# Side-chain recognition between a minibinder and a YafQ family toxin

The target, a bacterial YafQ family toxin from a type II toxin-antitoxin system: MLTPEKSTQFKRDQRKAEKQGKDFAKLRDVIKLLLEEKPLPQKCVDHLLSGNWKGYRDCHIENDWVLIYKIDKSQKVLLLQRLGSHAELFG

The starting minibinder, 89 residues long: SEAAKEAIVQSVSDKLVAAFEKSVDAIDGKDKSLDRQIAAKEAAGEGESPEGKALKAALGRTDMALLQNLDDHADNKKKVLAEVRRALQ

Here is the predicted structure of the unmutated complex.
Amino acid sequence: MLTPEKSTQFKRDQRKAEKQGKDFAKLRDVIKLLLEEKPLPQKCVDHLLSGNWKGYRDCHIENDWVLIYKIDKSQKVLLLQRLGSHAELFG
Amino acid sequence: SEAAKEAIVQSVSDKLVAAFEKSVDAIDGKDKSLDRQIAAKEAAGEGESPEGKALKAALGRTDMALLQNLDDHADNKKKVLAEVRRALQ
């Protein structure tokens, strides 16, 4: 299982999502699959990002609730970078 | 030797990861069990009973438990491995 790490921005994003009443059971299920290095369901639309996000991946927890993450295979780290709507993350 | 020290550090790291894996699985199992129990109470019209409310409160606490467990594991692993490396100097 990968070692999780949260960015400072992810910690703020998480607190915001808590206040918004987001369904953290769905986020938990996705994070568990990522920690185990298992494929995400097709509905998550998991894909590589480019540009300023080169090396990061985007997956959908819900339609407009996105997790930006990166896996460092050499360190066996799951970096949780951002969590939010498309407008919040890509603006 | 440096190789022997790294083997000890890796062995401790592996044990910490294994304990983390067990805690992740336990949290997931508890949350899913609570979800099922709440659904059963709601289907029976008992979602607002004392038992139904207690289950929902427990779910609220455990829904966030994985995310707290991620922080706790990351911090504990850094601390413990730093202590092990100092002890091996």
């Amino acid at each position: 299982m990968l070692t999780p790490e949260k960015s400072t921005q992810f910690k703020r994003d998480q607190r915001k999502a808590e206040k918004q009443g987001k369904d953290f059971a769905k986020l938990r299920d996705v994070i568990k699959l990522l920690l185990e290095e298992k494929p995400l369901p097709q509905k998550c639309v998991d894909h590589l990002l480019s540009g300023n996000w080169k090396g990061y991946r985007d997956c959908h927890i819900e339609n407009d609730w996105v997790l930006i993450y990166k896996i460092d295979k050499s360190q066996k780290v799951l970096l949780l970078q951002r969590l939010g709507s498309h407008a919040e993350l890509f603006g | 030797s440096e190789a022997a020290k790294e083997a000890i550090v890796q062995s401790v790291s592996d044990k910490l990861v294994a304990a983390f894996e067990k805690s992740v699985d336990a949290i997931d199992g508890k949350d899913k069990s609570l979800d099922r129990q709440i659904a059963a109470k709601e289907a029976a019209g008992e979602g607002e009973s004392p038992e139904g409310k207690a289950l929902k409160a427990a779910l609220g606490r455990t829904d966030m438990a994985l995310l707290q467990n991620l922080d706790d594991h990351a911090d504990n692993k850094k601390k413990v491995l730093a202590e092990v490396r100092r002890a091996l100097q």

The site combines the target's N-terminal loop and strand (M1 to K6) with a helical surface. Target F10, F24, L27, I31 and L35 supply nonpolar side chains, among the charges of R28, D29, K32 and E36. At the start, binder helix 1 runs from target M1 past K32 to R28, while helix 2 reaches from target F24 across I31 to K6 and T3.

All structures and binding effects described here come from computation, not measurement. Each mutant is built on the running best, initially the starting design, and compared with it.

## D35→E and L67→M

The D35→E and L67→M changes are predicted to boost affinity for the target greatly. Binder D35 has no stable partner, whereas the longer E35 forms a salt bridge with target R28. On helix 2, M67 keeps leucine's backbone hydrogen bond to target K6 and its packing against Q14, F24 and L27, and also reaches F10 and I31. Binder H73 gains a hydrogen bond to target T3. Extra reach may help at either changed position, and both changes pass into the running best.

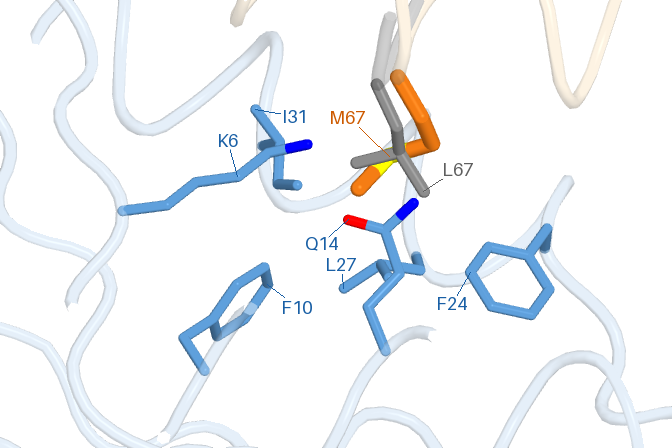
L67→M, with the old side chain gray, the new one orange, and target K6, F10, Q14, F24, L27 and I31 blue. These views use one predicted model apiece and draw its polar contacts as dashes; the description keeps to bonds found in a majority of the models.

## D31→W

Introducing D31→W into the binder decreases its predicted affinity. On helix 1, D31 pairs with target R28. Tryptophan lies against target A25 and R28 but offers no charge, and the salt bridge from binder K32 to target D29 also disappears. The added packing may not repay the disturbed charge network in this setting, and the change is dropped.

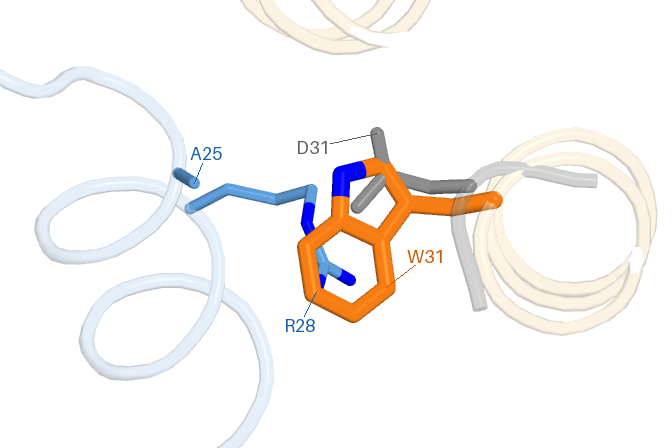
D31→W beside target A25 and R28.

## L66→F

Swapping in L66→F is expected to make a much stronger binder. Leucine at this helix 2 position touches only target R28, while phenylalanine also covers I31 and K32. The broad ring probably suits a surface made of isoleucine and the hydrocarbon stems of basic side chains. This mutant becomes the running best.

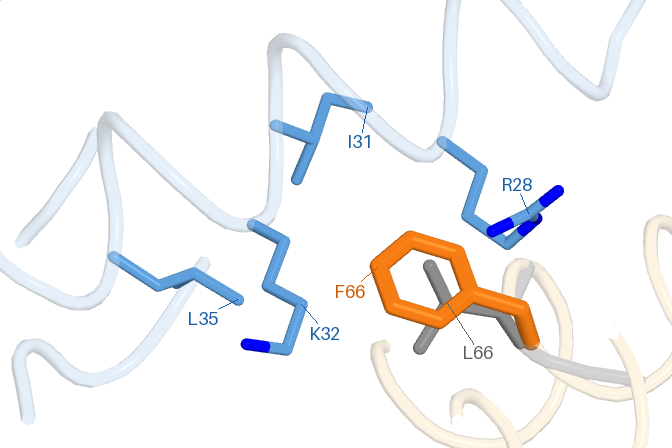
L66→F among target R28, I31, K32 and L35.

## F20→Y and V24→I

F20→Y with V24→I is likely a large setback. On helix 1, Y20 retains target M1 and P4 but loses L35, while I24 meets target M1 and K32 just as valine does. Binder V17 and H73 also let go of target M1 and T3, respectively. A hydroxyl may sit poorly on this nonpolar patch, although extra bulk at position 24 could also contribute. Neither change is kept.

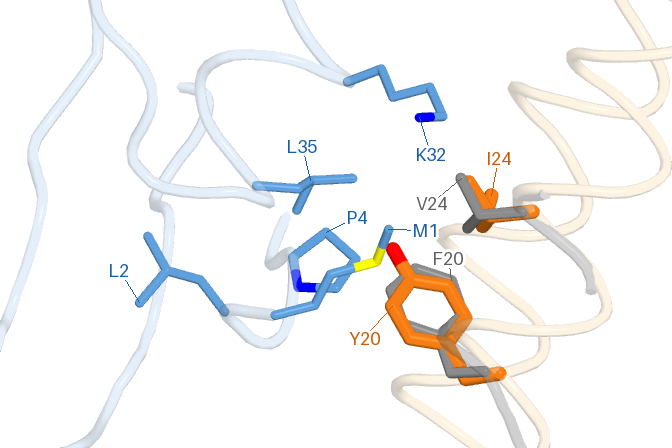
F20→Y and V24→I with target M1, L2, P4, K32 and L35.

## K32→R

The K32→R change is predicted to leave affinity about the same. Binder K32 lies near the like charge of target R28, and arginine escapes that proximity without finding a lasting partner. Binder D28 meanwhile loses its salt bridge to target R28, so the effects may cancel. The running best keeps lysine.

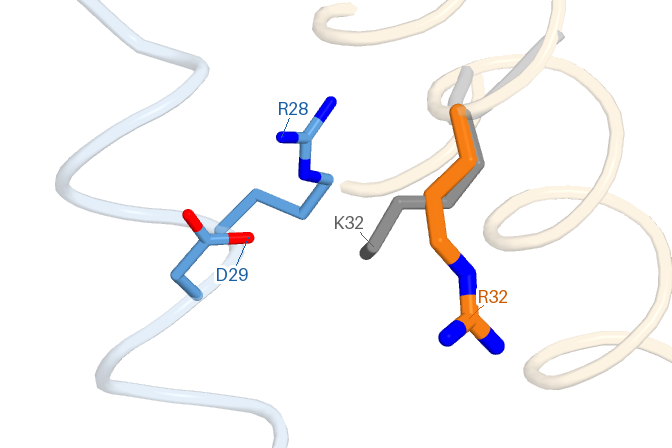
Binder K32→R near target R28 and D29.

## E35→R and L70→P

Introducing E35→R and L70→P sharply decreases predicted affinity. The mutant cannot be placed reliably on the target, so its contacts are unknown. Arginine reverses the charge that pairs with target R28, and proline, which lacks a backbone amide hydrogen, may distort helix 2 where leucine meets target P4, K6 and I31. Either could be responsible, and both are discarded.

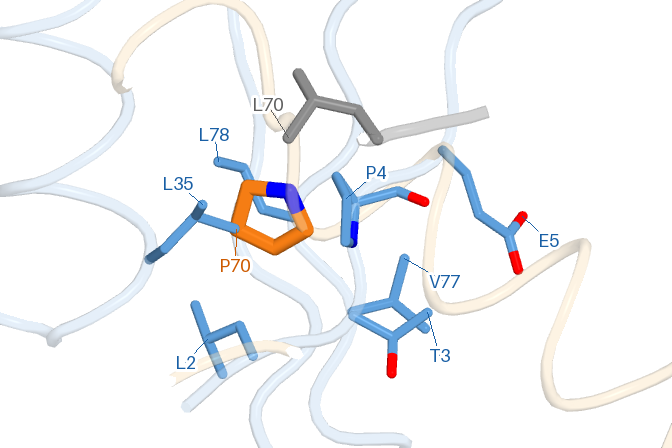
L70→P, laid onto the earlier design's pose, near target L2, T3, P4, E5, L35, V77 and L78.

## F20→V and D31→W

Swapping in F20→V and D31→W is expected to give an about equally good binder. V20 keeps target M1 and P4 and trades L35 for T3. W31 gives up the salt bridge to target R28 but rests against R28 and K32, while binder D28 switches its salt bridge from the former to the latter. Since D31→W alone is unfavorable in an earlier background, its effect seems to depend on its surroundings. The pair is not adopted.

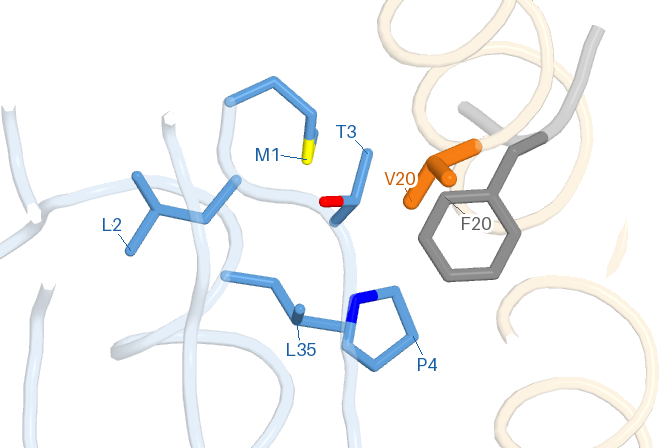
F20→V with target M1, L2, T3, P4 and L35.

## E21→I and L59→Y

E21→I with L59→Y is predicted to be a major setback. I21 still touches target M1 but cannot make glutamate's hydrogen bond to its backbone. On helix 2, L59 only grazes target R28, whereas tyrosine leans on A25. Binder V17 and V24 lose target M1, and binder D28 loses its pairing with target R28. These scattered losses suggest a shifted fit that cannot be assigned to either change. The running best stands.

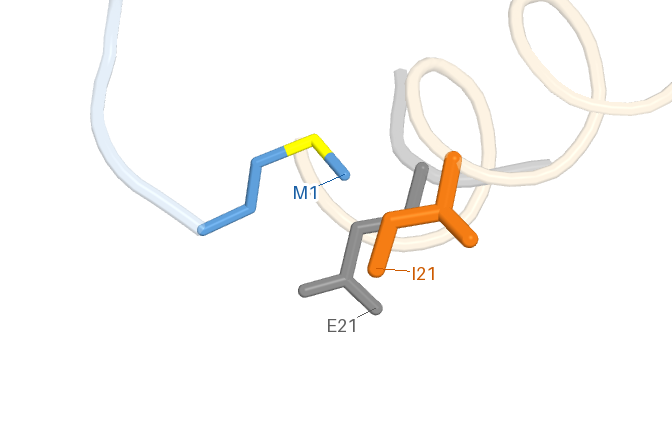
E21→I beside target M1.

## F20→L

The F20→L change compromises computed affinity. Leucine preserves contact with target M1 and P4 but falls short of L35, and binder H73 and K77 no longer lie snugly against target T3. The ring probably fills this patch better, although the neutral mutant containing V20 also lacks the L35 contact, so that loss is not a complete explanation. F20 stays.

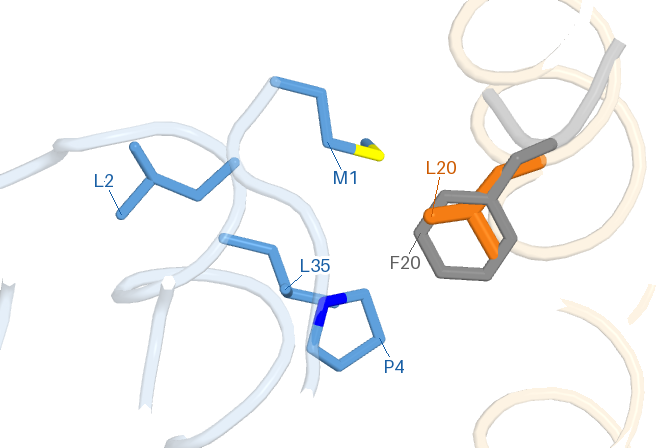
F20→L with target M1, L2, P4 and L35.

## D28→V

Introducing D28→V leaves predicted affinity essentially unchanged. On helix 1, D28 pairs with target R28 but also sits near the negative target D29. Valine removes attraction and repulsion together and nestles against target R28 and K32, plausibly an even trade. It is not carried forward.

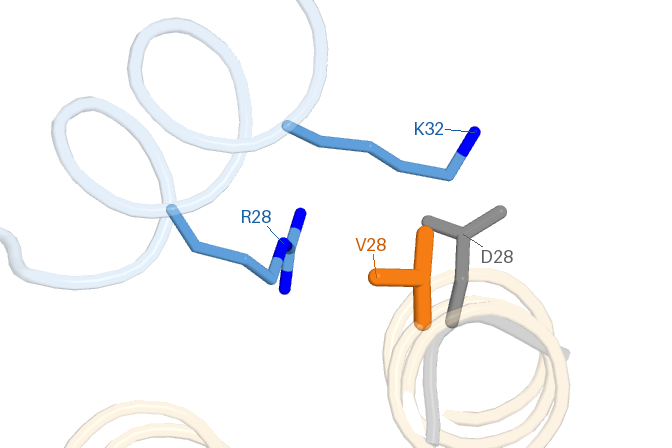
D28→V beside target R28 and K32.

## H73→Y

Swapping in H73→Y is expected to make a weaker binder. On helix 2, histidine hydrogen-bonds to target T3, whereas tyrosine touches T3 and P4 without that bond. Packing also lapses between binder V17 and target M1, and between binder K77 and target T3. The larger ring may unsettle this end of the interface, and H73 is retained.

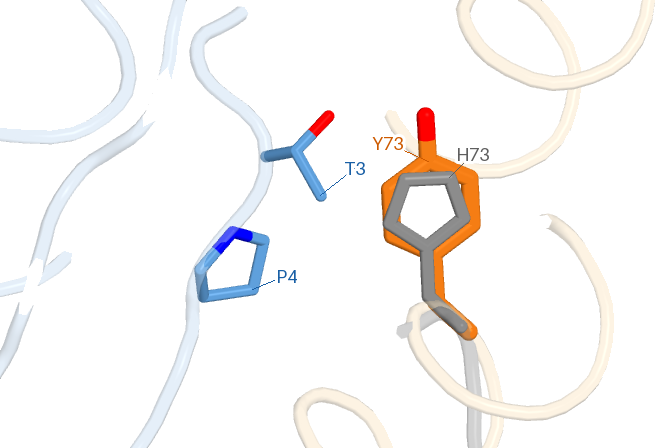
H73→Y beside target T3 and P4.

## F20→K and K77→R

F20→K with K77→R is likely a severe setback. K20 holds only target M1, giving up P4 and L35. R77 still touches target T3, but neither it nor binder H73 now hydrogen-bonds there. Placing a charge on a nonpolar patch is a plausible cost, though it cannot be separated from the lost bonds. Both changes are dropped.

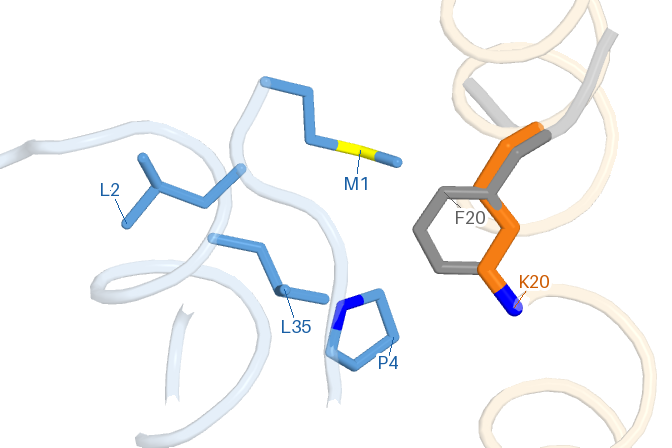
F20→K with target M1, L2, P4 and L35.

## D31→G and D63→L

The D31→G and D63→L changes boost predicted affinity. Both remove salt bridges to target R28, which G31 hardly reaches. On helix 2, L63 also gives up a hydrogen bond to the backbone of target A25, but lies across F24, A25 and R28. Binder D28 gains a salt bridge to target K32, and binder K32 settles against target R28. Nonpolar contact around this arginine may be worth more than a crowd of acids, though neither change is tested alone. Both enter the running best.

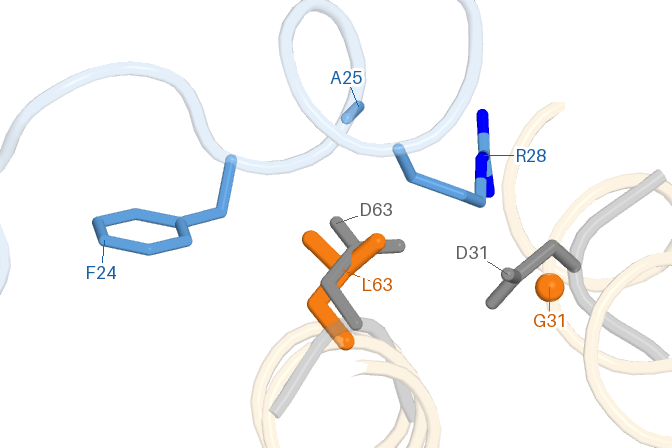
D63→L and D31→G with target F24, A25 and R28.

## K32→E and F66→D

Introducing K32→E and F66→D greatly decreases modelled affinity, and no dependable arrangement of the complex emerges. Binder K32 pairs with target D29 in the running best, so glutamate would face a like charge. Aspartate at position 66 replaces the ring covering target R28, I31 and K32 with a small group that is costly to remove from water. Both may contribute, and neither is kept.

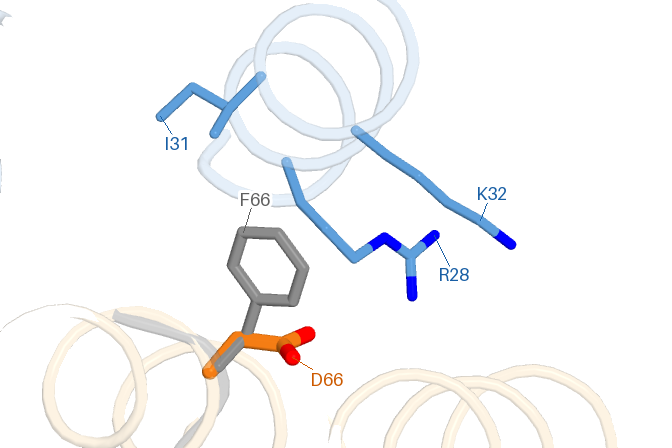
F66→D with target R28, I31 and K32.

## S13→D and E21→K

Swapping in S13→D and E21→K is expected to leave binding about as strong. Binder position 13 has no persistent contact either way. E21 touches target M1 without a hydrogen bond in this running best, and lysine does likewise, suggesting that charge matters little here. The running best is unchanged.

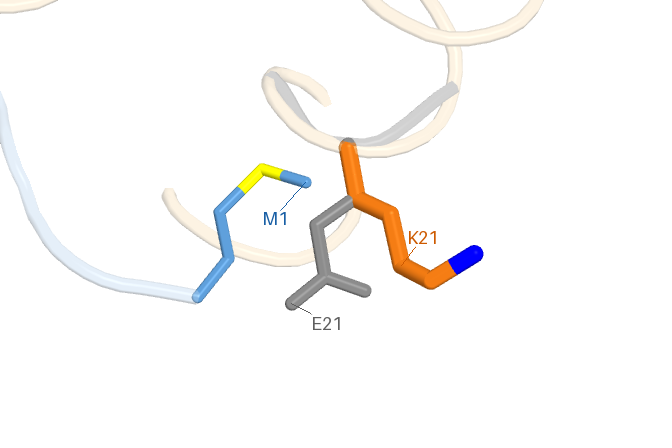
E21→K beside target M1.

## D25→Y and D28→N

D25→Y with D28→N is likely a wash. On helix 1, Y25 exchanges a salt bridge with target K32 for packing against M1 and K32, and hydrogen-bonds to target E36, whose charge would repel aspartate. N28 touches target K32 but forfeits the salt bridges to it and R28. Relieved repulsion and new contacts may balance the lost attraction. Neither change is adopted.

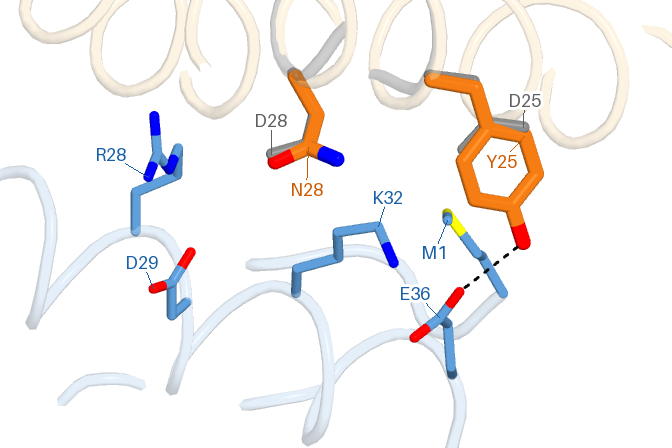
D28→N and D25→Y with target M1, R28, D29, K32 and E36.

## D28→S and H73→M

The D28→S and H73→M changes are predicted to spare affinity. Serine stays against target K32, shedding aspartate's salt bridges and its repulsion from target D29. M73 loses the hydrogen bond to target T3 and touches T3 and P4, as tyrosine does, so a flexible chain may be easier to accommodate than a large ring. The running best keeps D28 and H73.

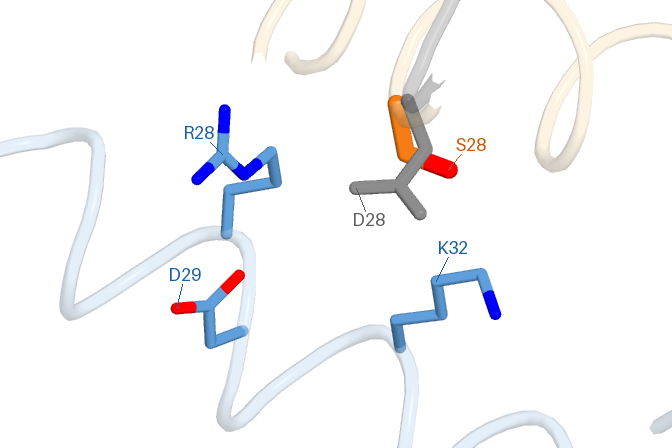
D28→S near target R28, D29 and K32.

## V17→I

Introducing V17→I leaves computed affinity about where it is. Both side chains rest on target M1 from helix 1, and the added carbon finds no new partner. Valine stays.

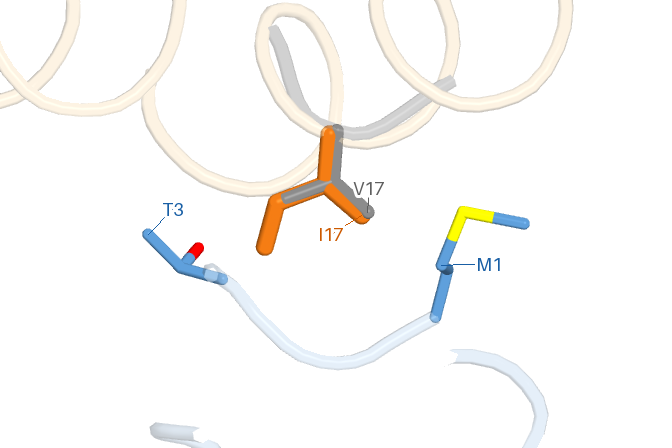
V17→I near target M1 and T3.

## E21→K and S33→N

Swapping in E21→K and S33→N is expected to yield a comparable binder. Lysine again preserves the contact with target M1, and neither serine nor asparagine at binder position 33 engages the target consistently. The pair is not carried forward.

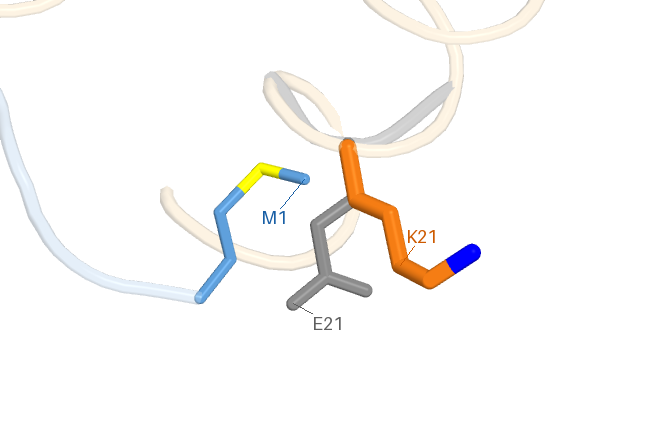
E21→K with target M1.

## The overall best and what the target favors

The overall best carries D31→G, D35→E, D63→L, L66→F and L67→M, and is predicted to bind far better than the start, with a confidently modelled interface.

Its sequence: SEAAKEAIVQSVSDKLVAAFEKSVDAIDGKGKSLERQIAAKEAAGEGESPEGKALKAALGRTLMAFMQNLDDHADNKKKVLAEVRRALQ

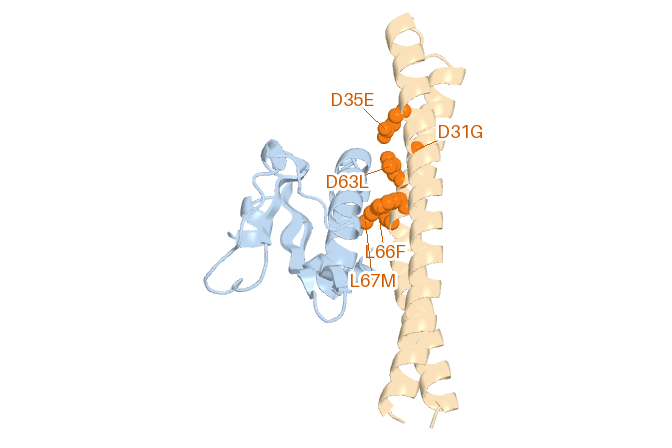
The whole final complex, with the target pale blue, the binder pale orange and the side chains that differ from the start as orange spheres.

The predictions favor a nonpolar face on binder helix 2. The clearest case is an aromatic ring at position 66, spanning target R28, I31 and K32. Beside it, M67 reaches toward target F10 and I31, and L63 covers F24 and A25, although each of these changes is supported only as part of a pair. Binder L70 and D71 continue the face to target K6, and H73 and K77 hydrogen-bond to target T3.

On helix 1, the predictions favor phenylalanine at position 20, against target M1, P4 and L35, and are consistent with a long acid at 35 for target R28. Other salt bridges appear more negotiable: binder position 28 accepts neutral side chains, as does 25 in a paired change.

The changes to avoid are tyrosine at binder position 73, leucine at 20 and tryptophan alone at 31. Paired changes also argue, less directly, against a charge or hydroxyl at 20, acids at 32 and 66, arginine at 35, proline at 70, and isoleucine at 21 together with tyrosine at 59.